Q: The target is a RelE-family toxin from a Prevotellaceae toxin-antitoxin system: METEIRLLIPTEEFNDFYERLSDRVKSKYDYVMSIMATQYVVSEKFVKHLEGTDFYEMRVSISSNEYRTVIFAIDGDNFMSSKRIVLLGSFLKKDTKQYKIEINKSSQILDKWRKIYVEDK

The starting design is a 63-residue minibinder: MKEADRQLEEFDRAFEEFERLRKELGESDEGYLLAAIILFERNGPTKAAIIFLRRQIRRYLRQ

Here is the predicted structure of the unmutated complex.
């Protein structure tokens, strides 16, 4: 039984994407998310910085498909040092042109999430 | 061997074993749950076995 060191906070957009995934893909997502929540050092095979941005991406590969979820570390200087990670926009990667669009979508998702979270507290 | 390669290999082995069991036991919610139970009995409380069992329990209870 492993101790959780990071809280993964799903947004509505992440949950909508996740719930549409097959059970097989959900299982791999749960596995990678468990790694992110319990392991201090997480390989670039699972989490990688998106250069030129403040975002990271969670990487889930299964059955020749490359799933990506943009994530944000809200209380540390980087992913490793953060205790809370917000899960934002997700997509099936088909080409690199998708990143510009998906990063922009995730910026909007984060802005919306921050307004809800701040206004309630 | 890198830690990430071990983690990926663990998931792949567990997934393949689960799929074999599921095919033998049927495509029903009961078959899926039993496959996860057998996987857990054979492998113990690995991260993968726990995830598969938890998922199939949740799936079963949603009915």
């Amino acid at each position: 039984m492993e101790t959780e060191i990071r809280l993964l906070i799903p947004t509505e957009e992440f949950n909508d994407f996740y719930e549409r995934l097959s059970d097989r893909v959900k299982s791999k997502y749960d596995y990678v998310m468990s790694i992110m929540a319990t392991q201090y050092v997480v390989s670039e095979k699972f989490v990688k910085h998106l250069e030129g941005t403040d975002f990271y991406e969670m990487r889930v590969s299964i059955s020749s498909n490359e799933y990506r979820t943009v994530i944000f570390a809200i209380d540390g200087d980087n992913f490793m040092s953060s205790k809370r990670i917000v899960l934002l926009g997700s997509f099936l990667k088909k080409d690199t042109k998708q990143y510009k669009i998906e990063i922009n979508k995730s910026s909007q998702i984060l802005d919306k999430w921050r307004k809800i979270y701040v206004e309630d507290k | 061997m890198k830690e990430a390669d071990r983690q990926l290999e663990e998931f792949d082995r567990a997934f393949e074993e689960f799929e074999r069991l599921r095919k033998e036991l049927g495509e029903s919610d009961e078959g899926y749950l039993l496959a996860a139970i057998i996987l857990f009995e054979r492998n113990g409380p690995t991260k993968a076995a726990i995830i598969f069992l938890r998922r199939q329990i949740r799936r079963y209870l949603r009915q």

Where does it sit?

A: All structures and outcomes here are computed predictions, not laboratory measurements. Binder helices 1 and 3 lie against a mostly helical site. The target offers Y31, I35 and loop residue F46 for packing, with charged D23, R24, D30, E2 and K45 around them.

Q: What does D to V at position 5 do?

A: Binder D5, in helix 1, forms a salt bridge with target K45. The mutant is predicted to bind far worse than its parent, the starting design. No reliable pose emerges, but losing the charge pair is a plausible cause.

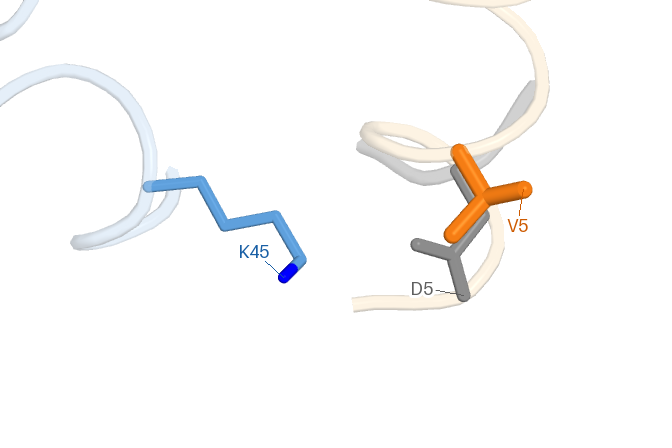
D to V at position 5 near target K45, with the old side chain gray, the new one orange and target residues blue. In every panel, a dashed line is a polar contact in that particular model; the description keeps to bonds found in a majority of the models.

Q: And R to L at position 55?

A: From helix 3, the arginine pairs with target D23 and D30, hydrogen-bonds to Y18 and S27, and rests against S27 and the similarly charged K26. Leucine ranks far worse and cannot be placed confidently. A hydrocarbon presumably cannot sustain that polar network.

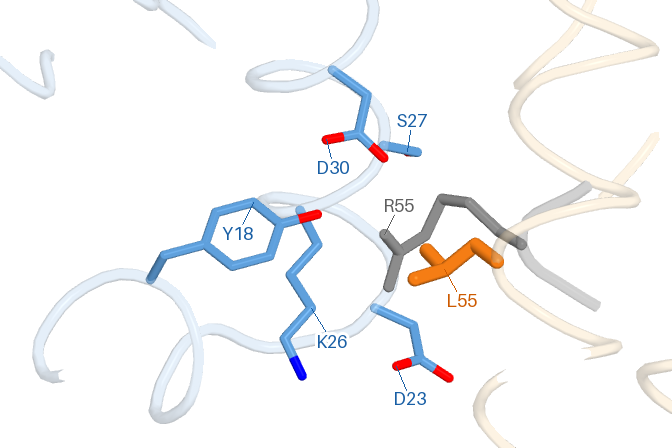
R to L at position 55, with target Y18, D23, S27 and D30.

Q: What about F to M at position 11?

A: This helix 1 ring lies against target S27, K28 and Y31. Methionine is expected to reduce affinity sharply. Its pose is uncertain, though a flexible chain may be a poor substitute for a broad, flat surface.

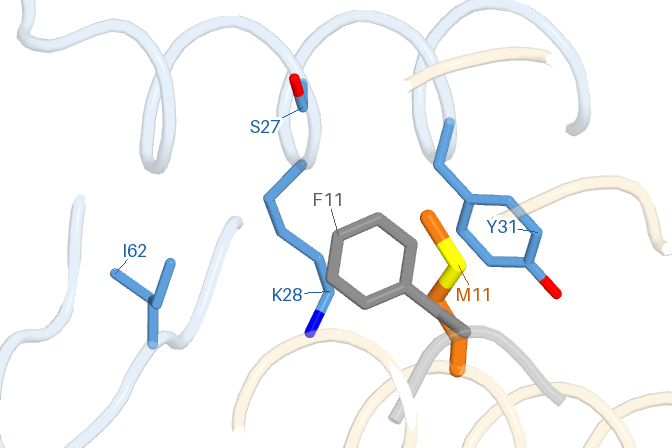
F to M at position 11, with target S27, K28 and Y31.

Q: How does K to Y at position 47 fare?

A: The lysine, in helix 3, runs along target Y31, S34 and I35, hydrogen-bonds to S34 and T38, and pairs with E2. Tyrosine comes out far behind in the prediction, with no dependable pose. Its bulky ring may not fit there.

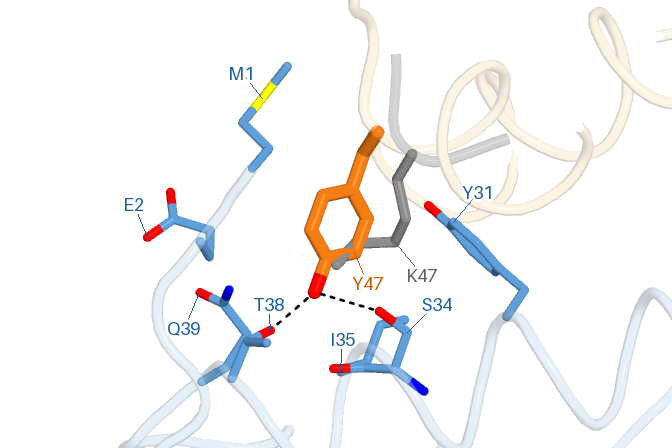
K to Y at position 47, with target E2, Y31, S34 and T38.

Q: And K to P at position 47?

A: This replaces the same lysine, which reaches from target Y31 to E2, and is predicted to be harmless, though the parent stays. Proline only grazes Y31, so the contacts don't explain the tie. Proline often suits the start of a helix, which might offset the losses.

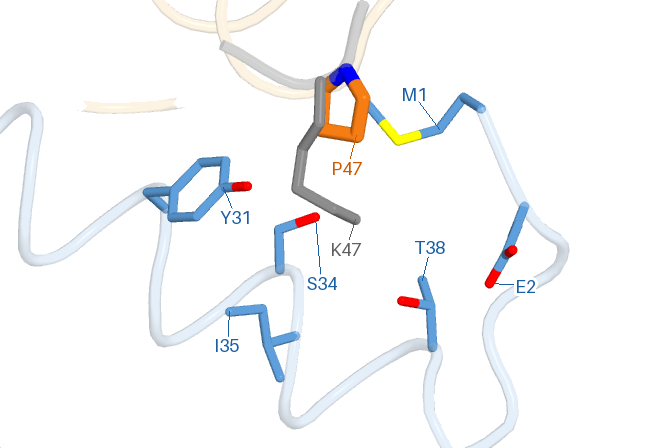
K to P at position 47, with target E2, Y31, S34 and T38.

Q: What happens with Q to F at position 7?

A: Binder Q7, in helix 1, touches target Y31, I35 and F46, and its backbone hydrogen-bonds to Y31. Phenylalanine ranks far worse, leaving the pose unresolved. Perhaps this spot needs a polar tip.

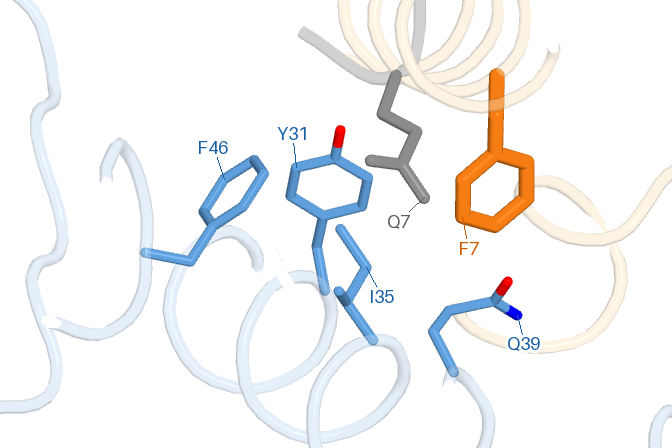
Q to F at position 7, with target Y31, I35, Q39 and F46.

Q: What about R to H at position 55?

A: The arginine bridges target D23 and D30. Histidine is predicted to be very harmful and gives no trustworthy pose. Shorter and mostly neutral, it probably cannot engage both acids.

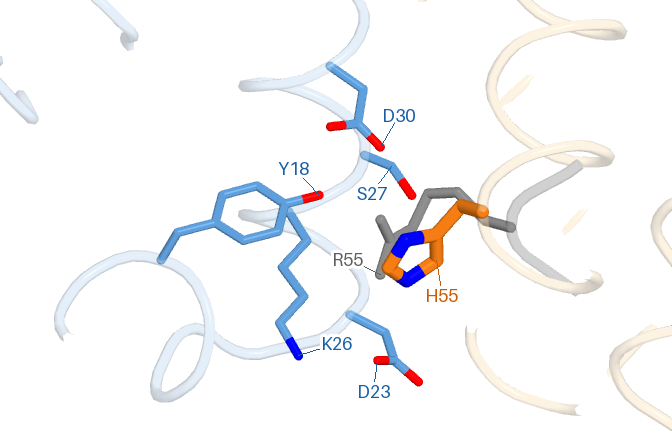
R to H at position 55, with target D23, S27 and D30.

Q: And R to Y at position 55?

A: The parent again has arginine's salt bridges and its hydrogen bonds to target Y18 and S27. Tyrosine is predicted to bind far worse. Its placement is unsettled, but a hydroxyl on a rigid ring seems no replacement for a flexible positive group.

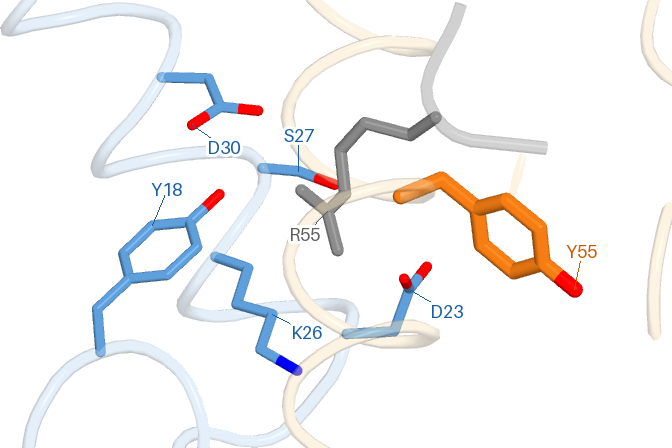
R to Y at position 55, overlaid on the parent's pose, with target Y18, D23 and D30.

Q: What does I to V at position 51 do?

A: The isoleucine, in helix 3, sits against target D30 and Y31. Valine ranks better, and this design becomes the parent. Both contacts persist, binder A4 now meets target K45, and binder R55 settles against D30 and is no longer near K26's charge. Removing a methyl group may let the helices seat more comfortably.

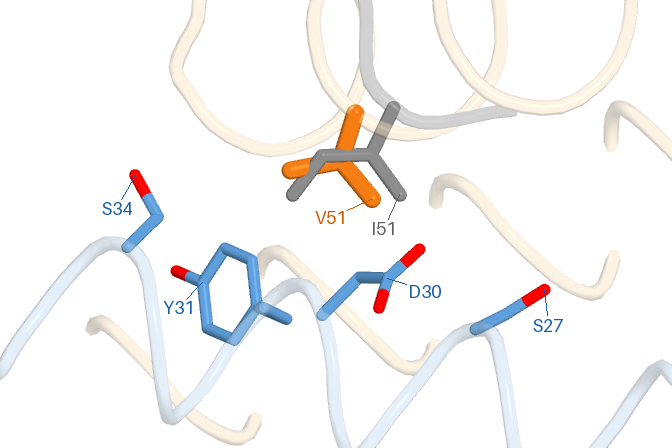
I to V at position 51, with target D30 and Y31.

Q: How about R to F at position 59?

A: In this parent, R59 of helix 3 forms a salt bridge with target D23. The mutation is expected to reduce affinity. Phenylalanine finds no lasting contact, so it apparently gives up a charge pair for nothing.

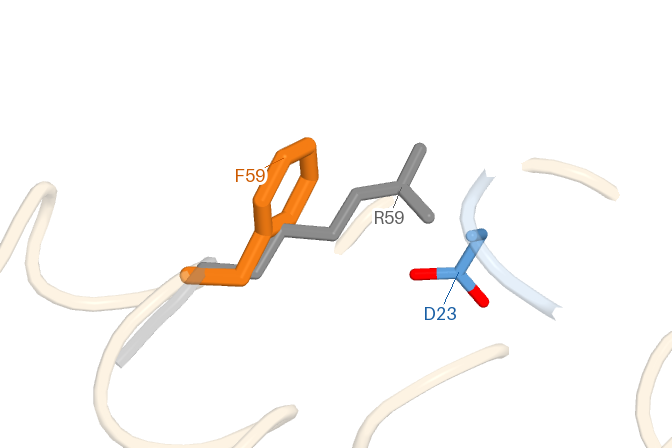
R to F at position 59, with target D23.

Q: And K to H at position 47?

A: Here the lysine pairs with target E2, hydrogen-bonds to T38 and lines Y31, S34 and I35. Histidine ranks far worse. It touches Y31 and bonds to S34 but misses E2 and T38, while binder Q7 loses a hydrogen bond to target Q39. Since proline was tolerated, an awkward aromatic ring is a likelier cause than lost contacts alone.

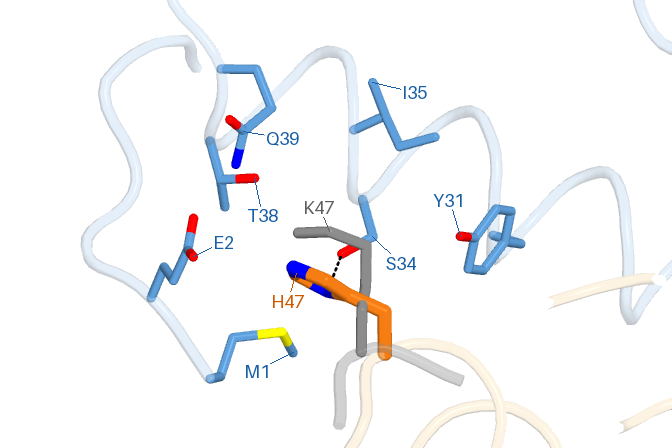
K to H at position 47, with target E2, Y31, S34 and T38.

Q: What comes of F to L at position 11?

A: The phenylalanine covers target S27, K28 and Y31. Leucine comes out far behind in the prediction and yields no clear pose. Taken with methionine, this suggests that ring shape matters beyond hydrophobicity.

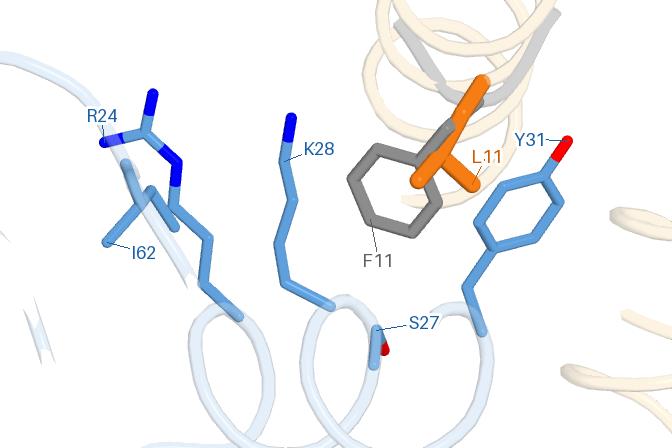
F to L at position 11, with target S27, K28 and Y31.

Q: And K to R at position 47?

A: The lysine's polar partners are still target E2 and T38. Arginine is expected to enhance affinity and is carried forward with V51. It keeps those partners and the packing, and adds hydrogen bonds to the side chain and backbone of target S34, although binder Q7 loses its bond to Q39. Its extra hydrogen-bond donors probably account for the gain.

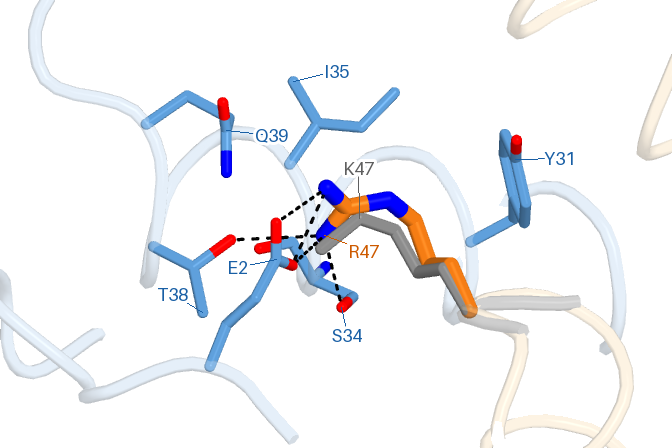
K to R at position 47, with target E2, S34 and T38.

Q: What about E to P at position 10?

A: The glutamate leans on target Y31 and hydrogen-bonds to it. Proline is predicted to be very harmful. It scarcely reaches Y31, and binder A4 and D5 lose their hold on the target's K45 and F46 loop. New contacts appear, including binder E9 with target K45 and binder F11 with I62, suggesting that a mid-helix proline distorts or shifts helix 1.

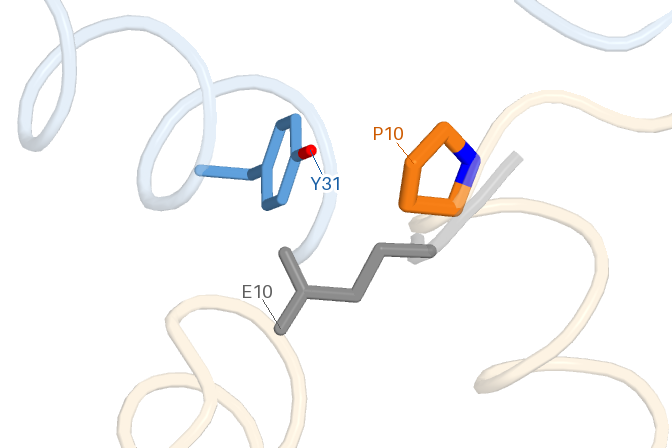
E to P at position 10, with target Y31.

Q: How does L to I at position 8 do?

A: This helix 1 leucine rests on target F46. Predicted binding is essentially unchanged, so the parent keeps leucine. Isoleucine makes the same contact, and either shape seems adequate.

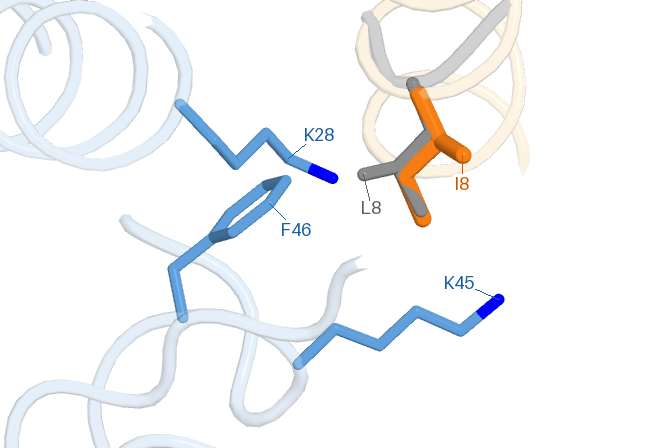
L to I at position 8, with target K28, K45 and F46.

Q: And F to Q at position 15?

A: The phenylalanine, in helix 1, lies against target R24. Glutamine comes out ahead in the prediction and joins the parent. It still touches R24 and now hydrogen-bonds to its side chain and backbone. Binder E19 also pairs with R24 and binder Q56 bonds to target D23, while binder R55 loses its bond to Y18. This charged patch appears to prefer a polar partner.

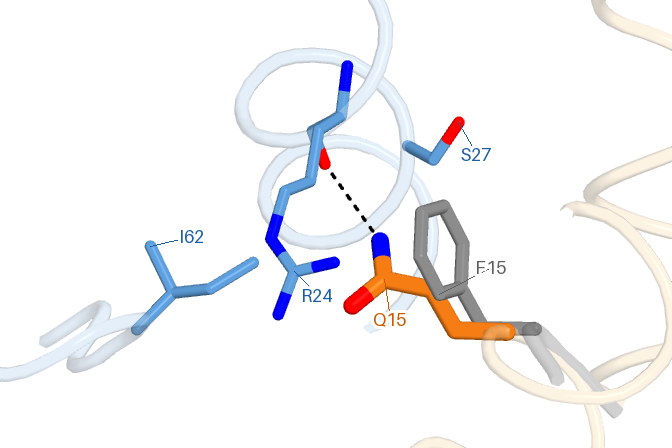
F to Q at position 15, with target R24, S27 and I62.

Q: What does Q to Y at position 7 do?

A: The glutamine contacts target Y31, I35 and F46. Tyrosine ranks about level and is not kept. It preserves those contacts and hydrogen-bonds to target Q39, and binder R58 pairs with D30, but binder Q15 and E19 lose their polar links to target R24. The hydroxyl may explain why it fares better than phenylalanine, though the two rounds have different parents.

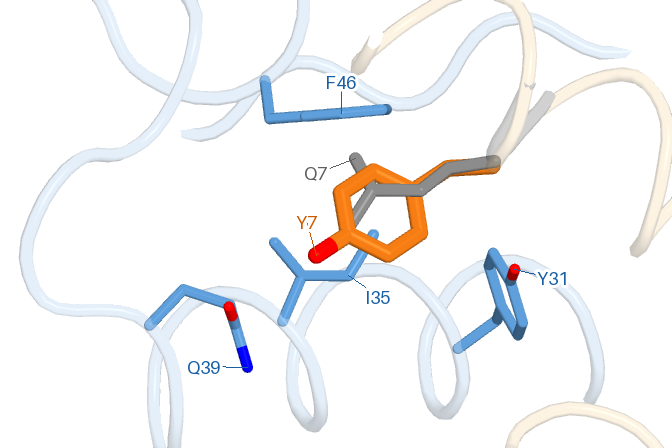
Q to Y at position 7, with target Y31, I35, Q39 and F46.

Q: And R to A at position 55?

A: The arginine now pairs with target D23 and lies along K26, S27 and D30. Alanine is predicted to bind worse. It just brushes S27, and binder Q56 loses its bond to D23. Binder R59 takes over the D23 salt bridge and V51 reaches S27, which may soften the loss relative to the bulkier replacements, although the parent differs too.

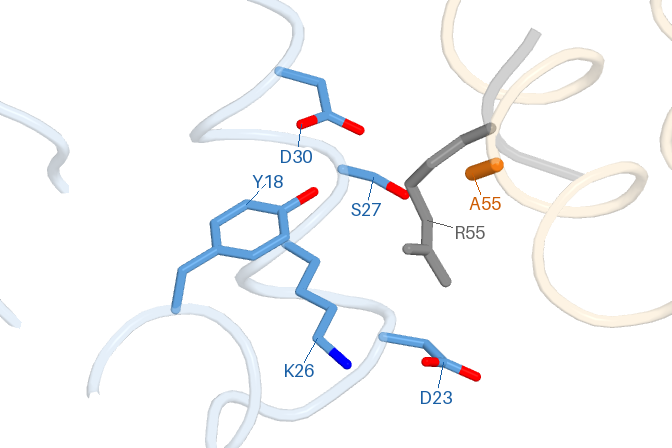
R to A at position 55, with target D23, K26, S27 and D30.

Q: Which design ranks best overall?

A: The one combining I to V at position 51, K to R at position 47 and F to Q at position 15. It ranks far better than the start, with a confidently predicted interface: MKEADRQLEEFDRAQEEFERLRKELGESDEGYLLAAIILFERNGPTRAAIVFLRRQIRRYLRQ

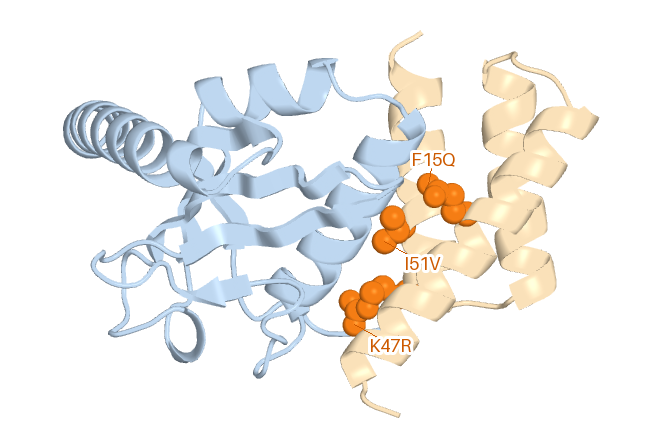
The final complex, with the target pale blue, the binder pale orange and side chains that differ from the start as orange spheres.

Q: What does this target want from a binder?

A: On binder helix 3, the predictions favor arginine at 47 for target E2, S34 and T38, a compact valine at 51 against D30 and Y31, and arginines at 55 and 59 near D23. On helix 1, they favor aspartate at 5 for target K45, glutamate at 10 and phenylalanine at 11 around Y31, and glutamine at 15 for R24. Position 8 accepts leucine or isoleucine, and position 7 a polar-tipped glutamine or tyrosine.

They disfavor removing the charge at 5, 55 or 59, aromatic rings at 47, phenylalanine at 7, leucine or methionine at 11, and proline at 10.